Reading a Nanobody Interface, Edit by Edit

One helical glutamate on the target, an ATP-binding protein from Victivallis, meets the starting nanobody in three ways: a salt bridge, a hydrogen bond and side-chain packing. All structures and binding effects here come from computation rather than measurement.

Target, possibly a single domain: MYKEFLFHLPNDIGKLMQLAAEIRQLKEYEDLSPKTQYVLDLALEEMATNIIKYGYDEPGTRTIEISVGFNQKDLRLVLSDDGHEFNPLEAQAPAEAGIEERDIGGMGIYLTRNLVRSMEYERKENRNVLSICIDKE

Starting binder: QVQLQESGGGLVQAGGSLRLSCKASGITVSMYLMTWYRQAPGKERELVALIIPDDETITVDSVKGRFTISRDNVQNTVYLEMNNLKPEDTAVYYCNARILFTRTHYWGQGTQVTVSS

Predicted starting complex, target first:
């Protein structure tokens, strides 16, 4: 059973650092190993940034739901957005961004997939739902 | 001014070894997520190995057991030891430094590794 915490992130990159700071205040976060903390932070940054950059036409008008769940063995990060249908596990970053921005986005997803236990995507009820499971050390 | 300078690439026969170096100035490598990436012609840049500030390392499955990332804090340098090289390892290898949530990435210019059969 996960002890879950729900957060709301505006589709605005400027708010992401504040959200990360809120998550870092949780006792359950503080109890994670430094490695697991880093992996969670990385997954949050990469996946939330991806939604903000590619999921919406305009910033600041919508809210991304972010759930962080903890249990004894692992943790689960779930990001849910009502933006355009976009499966980061199948598609490369759109070519509209510059080479460096596209490389960062695409490399961020690749990097995250290699560090987490699993990533699962589904589109349901007009929302993208990305579920990430991270092993505790 | 932050700079990352890769070196140690070259031409090597299959089965051989190389050690890549990424010397940093303007940052302290022990405080960054340091990553080696590689890019083969016509392919996308891919992760090879990383080391986090707590000295934990991760290598991707395709090079696990053959490649090792390490850090020398005195020399302010990150290394990639590459053993039992295969033609598939032919690529430009890039060093990257990043602090999370700052959106700041520093890249080196890359060093070519060519493995002949």
């Amino acid at each position: 059973m996960y002890k879950e915490f729900l957060f709301h992130l505006p589709n605005d990159i400027g708010k992401l650092m504040q959200l990360a700071a809120e998550i870092r205040q949780l006792k359950e976060y503080e109890d994670l190993s430094p490695k697991t903390q880093y992996v969670l932070d990385l997954a949050l940054e990469e996946m939330a940034t991806n939604i903000i950059k590619y999921g919406y036409d305009e910033p600041g008008t919508r809210t991304i739901e972010i759930s962080v769940g903890f249990n004894q063995k692992d943790l689960r990060l779930v990001l849910s957005d009502d933006g355009h249908e976009f499966n980061p596990l199948e598609a490369q970053a759109p070519a509209e961004a510059g080479i460096e921005e596209r490389d960062i986005g695409g490399m961020g997803i690749y990097l995250t997939r290699n560090l987490v236990r699993s990533m699962e995507y589904e589109r349901k009820e007009n929302r993208n739902v990305l579920s990430i499971c991270i092993d505790k050390e | 001014q932050v700079q990352l300078q890769e070196s140690g690439g070259g031409l090597v026969q299959a089965g051989g070894s190389l050690r890549l170096s990424c010397k940093a100035s303007g940052i302290t490598v022990s405080m960054y997520l340091m990553t080696w990436y590689r890019q083969a012609p016509g392919k996308e840049r891919e992760l090879v190995a990383l080391i986090i500030p707590d000295d934990e390392t991760i290598t991707v499955d395709s090079v696990k057991g053959r490649f090792t990332i390490s850090r020398d804090n005195v020399q302010n340098t990150v290394y990639l030891e590459m053993n039992n090289l295969k033609p598939e390892d032919t690529a430009v290898y890039y060093c990257n430094a990043r602090i999370l949530f700052t959106r700041t990435h520093y890249w080196g210019q890359g060093t070519q590794v060519t493995v002949s059969s």

Numbering is sequential along each chain, with no antibody scheme. The glutamate is target Glu45, which faces the binder's CDR3 loop. CDR2 lies against target Lys35 and Tyr38, while the framework covers target Met107 and Tyr110. Every edit is made to the binder, and each design is built on and compared with the current lead, initially the starting nanobody.

Problem 1. Changing His105 to Lys would impair recognition of the target. True?

Solution. Not true; predicted recognition stays steady. Either CDR3 side chain rests against target Ile104. The edit is not kept.

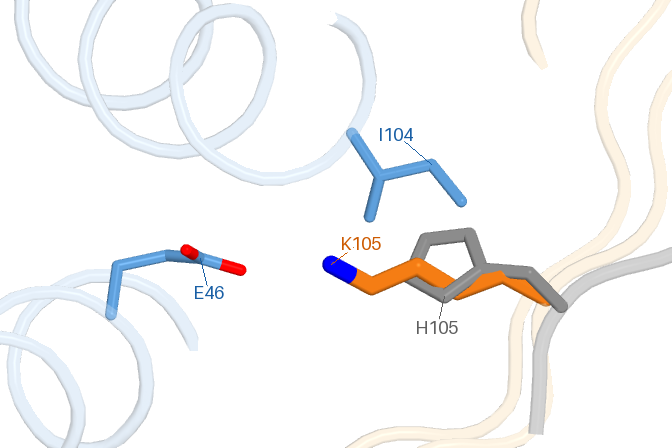
His105 to Lys, with the old side chain gray, the new one orange, and target Glu46 and Ile104 blue. In every panel, a dashed line is a polar contact in that particular model; the discussion ignores those that don't recur across predictions.

Problem 2. Could Leu50 to Asn, Pro53 to Leu, Ile58 to Val and Phe101 to Met give the binder a tighter hold?

Solution. No, a looser hold is predicted, so all are dropped. In the current lead, the CDR2 residues reach target Lys35, Tyr38 and Leu115, and Phe101 nestles against target Leu16 and Ala20. Poorer nonpolar packing is plausible, but no reliable structure emerges and no single edit can be blamed.

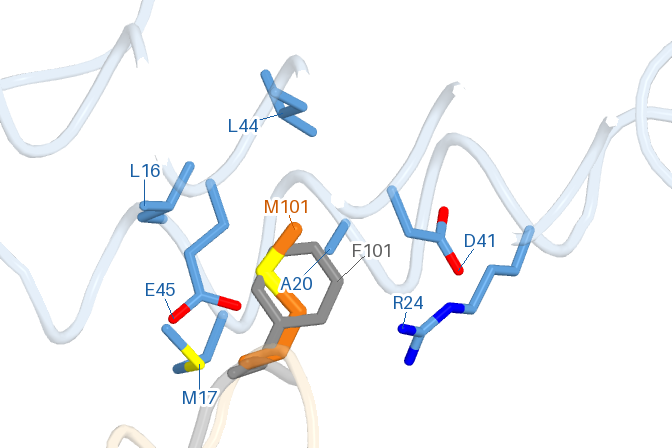
Phe101 to Met, near target Leu16, Ala20 and Glu45.

Problem 3. Is binding lost with Arg98 to His?

Solution. No, it is preserved in the prediction. Arg98 in CDR3 forms salt bridges with target Glu45 and Glu46, whereas the shorter, mostly neutral histidine only grazes Glu45. The contacts do not explain why this costs so little. Arg98 stays.

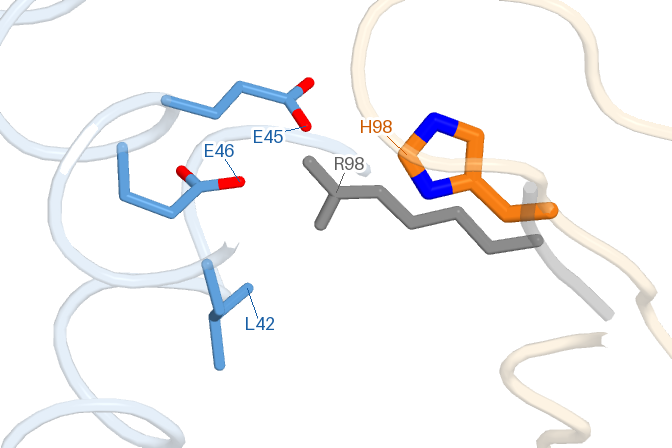
Arg98 to His, beside target Leu42, Glu45 and Glu46.

Problem 4. Is Phe101 to Trp likely to strengthen binding?

Solution. Yes, stronger binding is predicted. This CDR3 position keeps target Leu16 and Ala20 and its backbone hydrogen bond to Glu45, while its packing moves from target Arg24 and Asp41 toward Met17 and Leu44. The larger ring may fill this mostly nonpolar pocket more fully. Binder Leu33 also gains contact with target Tyr38. This design becomes the current lead.

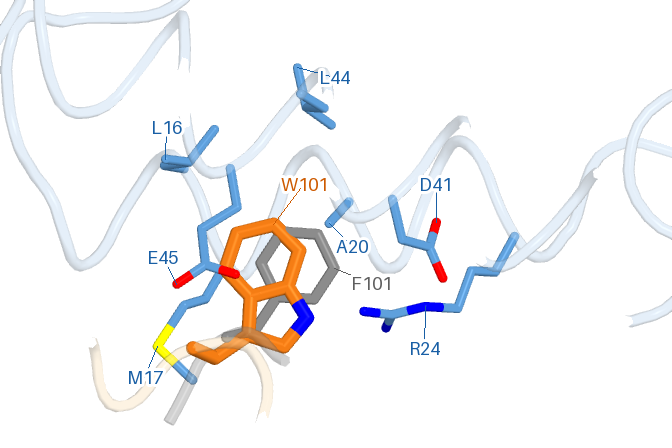
Phe101 to Trp, among target Leu16, Met17, Ala20 and Leu44.

Problem 5. Is binding worse or better with Leu33 to Asn, Pro53 to Val, Trp101 to Glu and Tyr106 to Trp?

Solution. Far worse, by prediction, and none is kept. In the current lead, Leu33 and Pro53 touch target Tyr38, Trp101 fills the pocket, and Tyr106 has no consistent partner. The new design cannot be placed reliably. A negative charge in the pocket, near target Asp41 and Glu45, is a reasonable but unproven suspect.

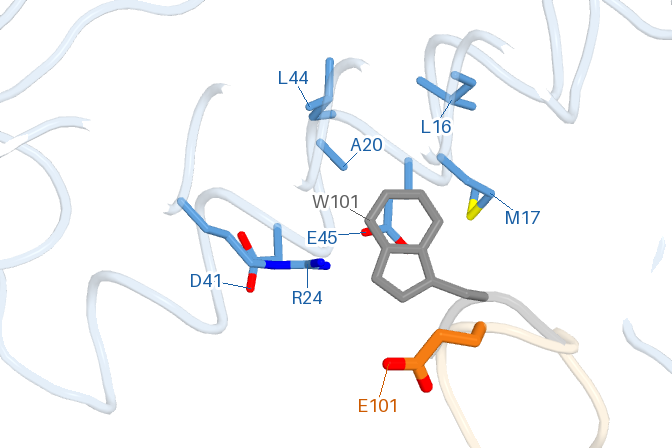
Trp101 to Glu, with target Leu16, Asp41, Leu44 and Glu45.

Problem 6. Changing Thr102 to Glu would impair recognition. True?

Solution. Not true; modelled recognition holds level. Both CDR3 side chains only brush target Glu45, perhaps too lightly for the like charges to matter. Thr102 stays.

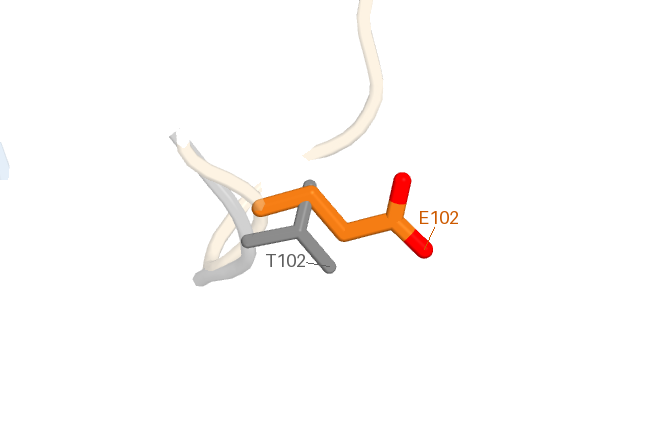
Thr102 to Glu, with no target residue near enough to draw.

Problem 7. Could Ile52 to Leu tighten the binder's hold?

Solution. No, the computed hold stays similar. Leucine keeps this CDR2 position against target Tyr38 and adds Lys35, apparently an even trade between nonpolar side chains of equal size. Ile52 stays.

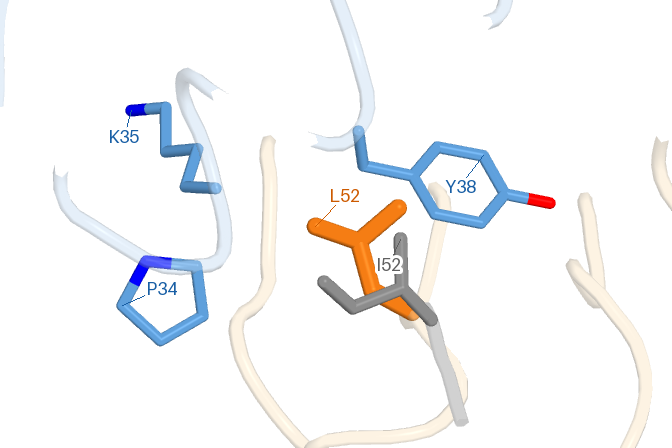
Ile52 to Leu, beside target Pro34, Lys35 and Tyr38.

Problem 8. Is binding lost with Asp54 to Ala, Glu56 to Ala, Ile58 to Val and Leu100 to Ile?

Solution. No, predicted binding improves. In CDR2, Ala54 adds target Lys35 to its Pro34 contact, Ala56 keeps Lys35, and Val58 leaves Lys35 but retains Leu115. In CDR3, Ile100 trades target Tyr38 for Glu45 while keeping Asp41 and Leu42. Shedding two carboxylates that formed no salt bridges may make water easier to displace, though credit cannot be divided. All four enter the current lead.

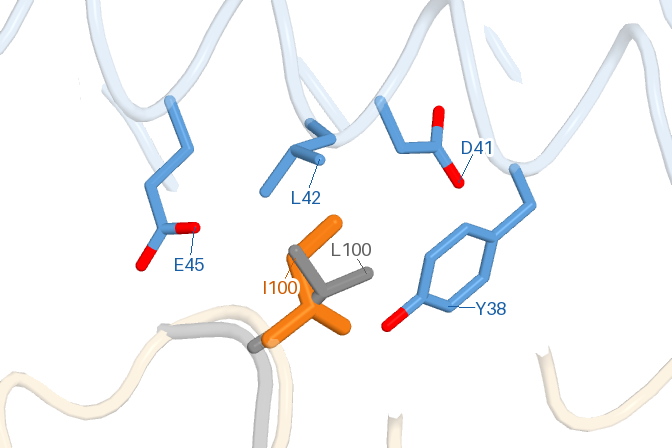
Leu100 to Ile, with target Tyr38, Asp41, Leu42 and Glu45.

Problem 9. Are Ile52 to Asp, Ala56 to Ile, Arg98 to Lys and Ile100 to Pro likely to strengthen binding?

Solution. No, they are predicted to weaken it greatly and are discarded. Without a dependable structure, causes are guesses. Aspartate puts charge where Ile52 lies against target Lys35 and Tyr38, and proline may distort CDR3 beside target Leu42 and Glu45.

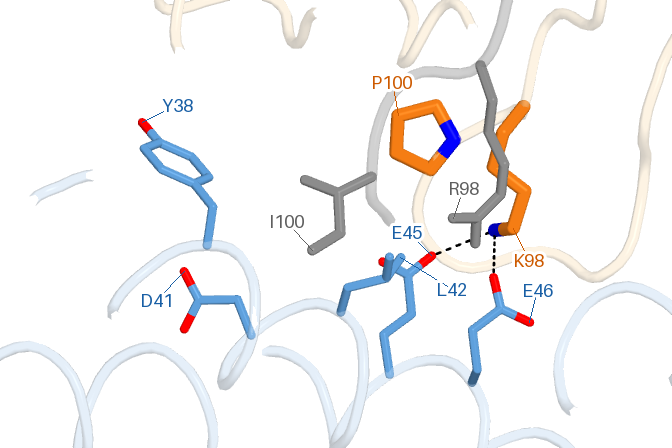
Ile100 to Pro and Arg98 to Lys, near target Leu42, Glu45 and Glu46.

Problem 10. Is binding worse or better with Ile52 to Val?

Solution. Worse, in the prediction. Valine keeps target Tyr38 but loses Lys35, and the binder shifts, giving up contacts with target Pro34, Ile104 and Leu111. One carbon fewer seems to leave too little reach. Ile52 stays.

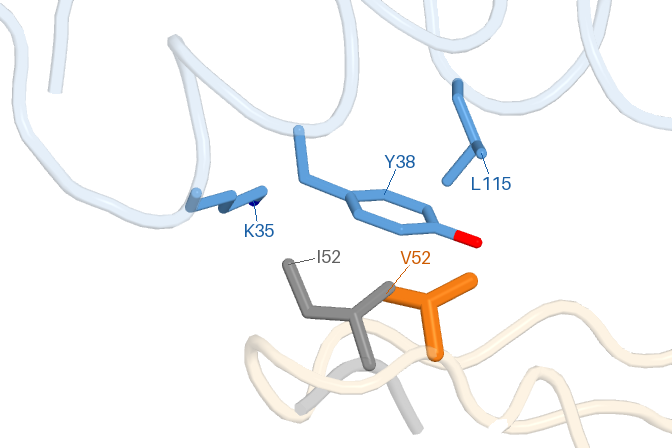
Ile52 to Val, beside target Lys35, Tyr38 and Leu115.

Problem 11. Together, Leu33 to Val, Ile52 to Phe, Ala56 to Ser and Thr102 to Arg would impair recognition. True?

Solution. True, predicted recognition suffers, so the current lead stands. Val33 in CDR1 meets target Tyr38, Phe52 retains target Lys35 and Tyr38, Ser56 eases off Lys35, and Arg102 scarcely reaches target Glu45. The binder moves, perhaps to accommodate the bulky ring, but the contacts single out no cause.

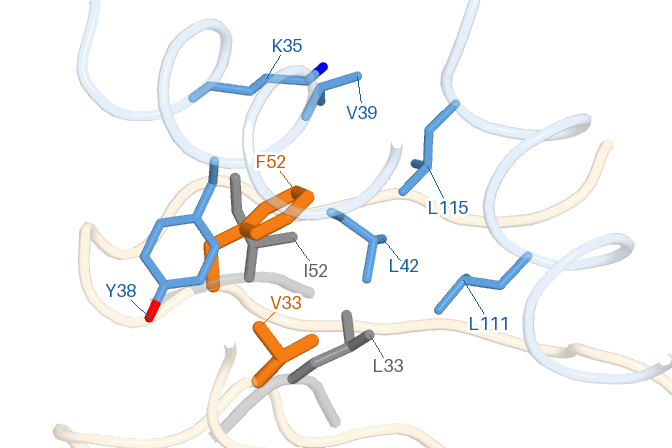
Ile52 to Phe and Leu33 to Val, near target Lys35, Tyr38 and Leu111.

Problem 12. Could Val58 to Phe give a tighter hold?

Solution. No, a similar hold is expected. This CDR2 position exchanges target Leu115 for Asn114, so the extra bulk seems merely to relocate its packing. Val58 stays.

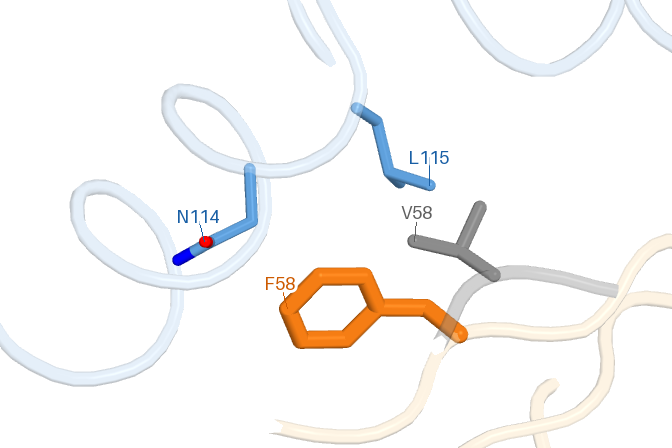
Val58 to Phe, beside target Asn114 and Leu115.

Problem 13. Is binding lost with Ile100 to Asn?

Solution. No, modelled binding is preserved. As the binder resettles, asparagine gives up target Asp41 and Leu42 but hydrogen-bonds to Tyr38, and binder Arg103 hydrogen-bonds to target Asn50. These polar gains may offset the lost packing. Ile100 stays.

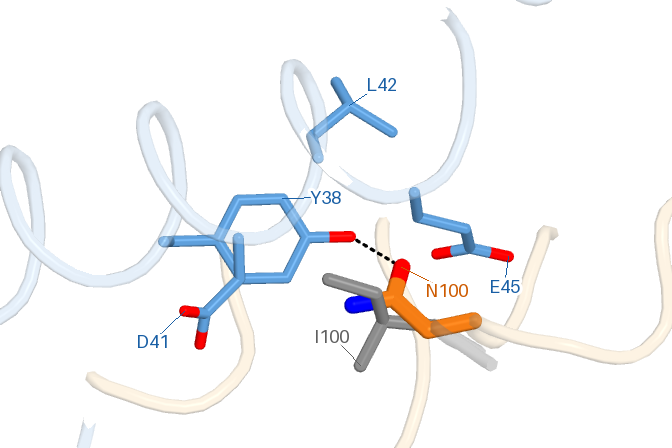
Ile100 to Asn, with target Tyr38, Asp41, Leu42 and Glu45.

Problem 14. Are Val58 to Ser, Trp101 to Phe, Arg103 to Ser and Thr104 to Trp likely to strengthen binding?

Solution. No, the predicted effect is neutral. The binder shifts, and Ser58 hydrogen-bonds to target Asn114 and the Leu111 backbone. Phe101 loses target Met17, Ser103 removes a positive charge near target Lys53, and Trp104 finds no lasting partner. Gains and losses may cancel. None is kept.

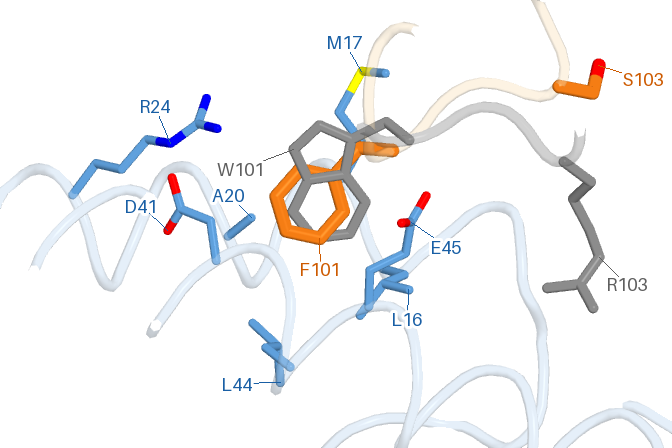
Trp101 to Phe and Arg103 to Ser, with target Leu16, Met17 and Glu45.

Problem 15. Is binding worse or better with Leu50 to Ile?

Solution. Better, as computed. This CDR2 position moves from target Leu115 to Met107 and Leu111. The binder repositions, bringing Ile52 onto target Leu115 and Val58 onto target Tyr110 and Leu111. Branching nearer the backbone may fit this nonpolar helix face more snugly. This design becomes the current lead.

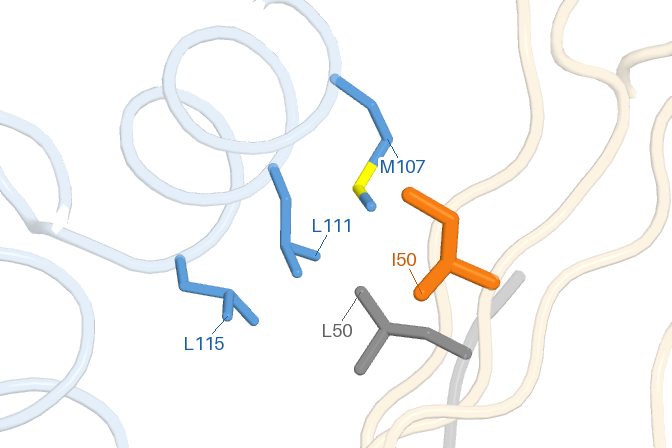
Leu50 to Ile, against target Met107, Leu111 and Leu115.

Problem 16. Changing Val58 to Gly would impair recognition. True?

Solution. True, predicted recognition falls sharply. Valine touches target Tyr110, Leu111 and Asn114, while glycine holds none of them. The binder shifts, and Ile52 loses target Leu115. Removing the side chain probably leaves a gap and may loosen the backbone. Val58 stays.

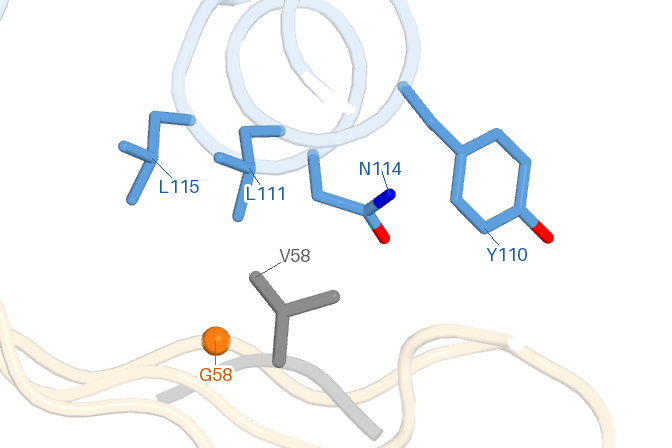
Val58 to Gly, near target Tyr110, Leu111, Asn114 and Leu115.

Design 15 is the best overall, carrying Leu50 to Ile, Asp54 to Ala, Glu56 to Ala, Ile58 to Val, Leu100 to Ile and Phe101 to Trp. It is predicted to bind far better than the start, with moderate confidence in the modelled interface.

Final binder: QVQLQESGGGLVQAGGSLRLSCKASGITVSMYLMTWYRQAPGKERELVAIIIPADATVTVDSVKGRFTISRDNVQNTVYLEMNNLKPEDTAVYYCNARIIWTRTHYWGQGTQVTVSS

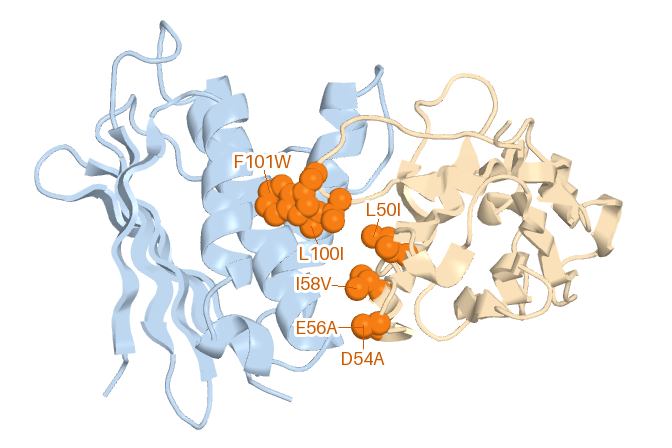
The final complex, with the target pale blue, the binder pale orange and the changed side chains as orange spheres.

Against this target, the predictions favor a large aromatic at binder position 101, preferably Trp, in the pocket of target Leu16, Met17, Ala20 and Leu44, with its backbone bonded to Glu45. They also favor branched nonpolar side chains in CDR2, where Ile50, Ile52 and Val58 span target Tyr38 and the helix from Met107 to Leu115. Binder Ala54, Ala56 and Ile100 are supported only as part of a group. Arg98 pairs with target Glu45 and Glu46, yet binder positions 98, 100, 102 and 105 each tolerate a substitution.

The predictions argue against shortening binder Ile52 or removing the side chain at 58. Less certainly, since those edits come in groups, they disfavor acids at 52 or 101 and proline at 100.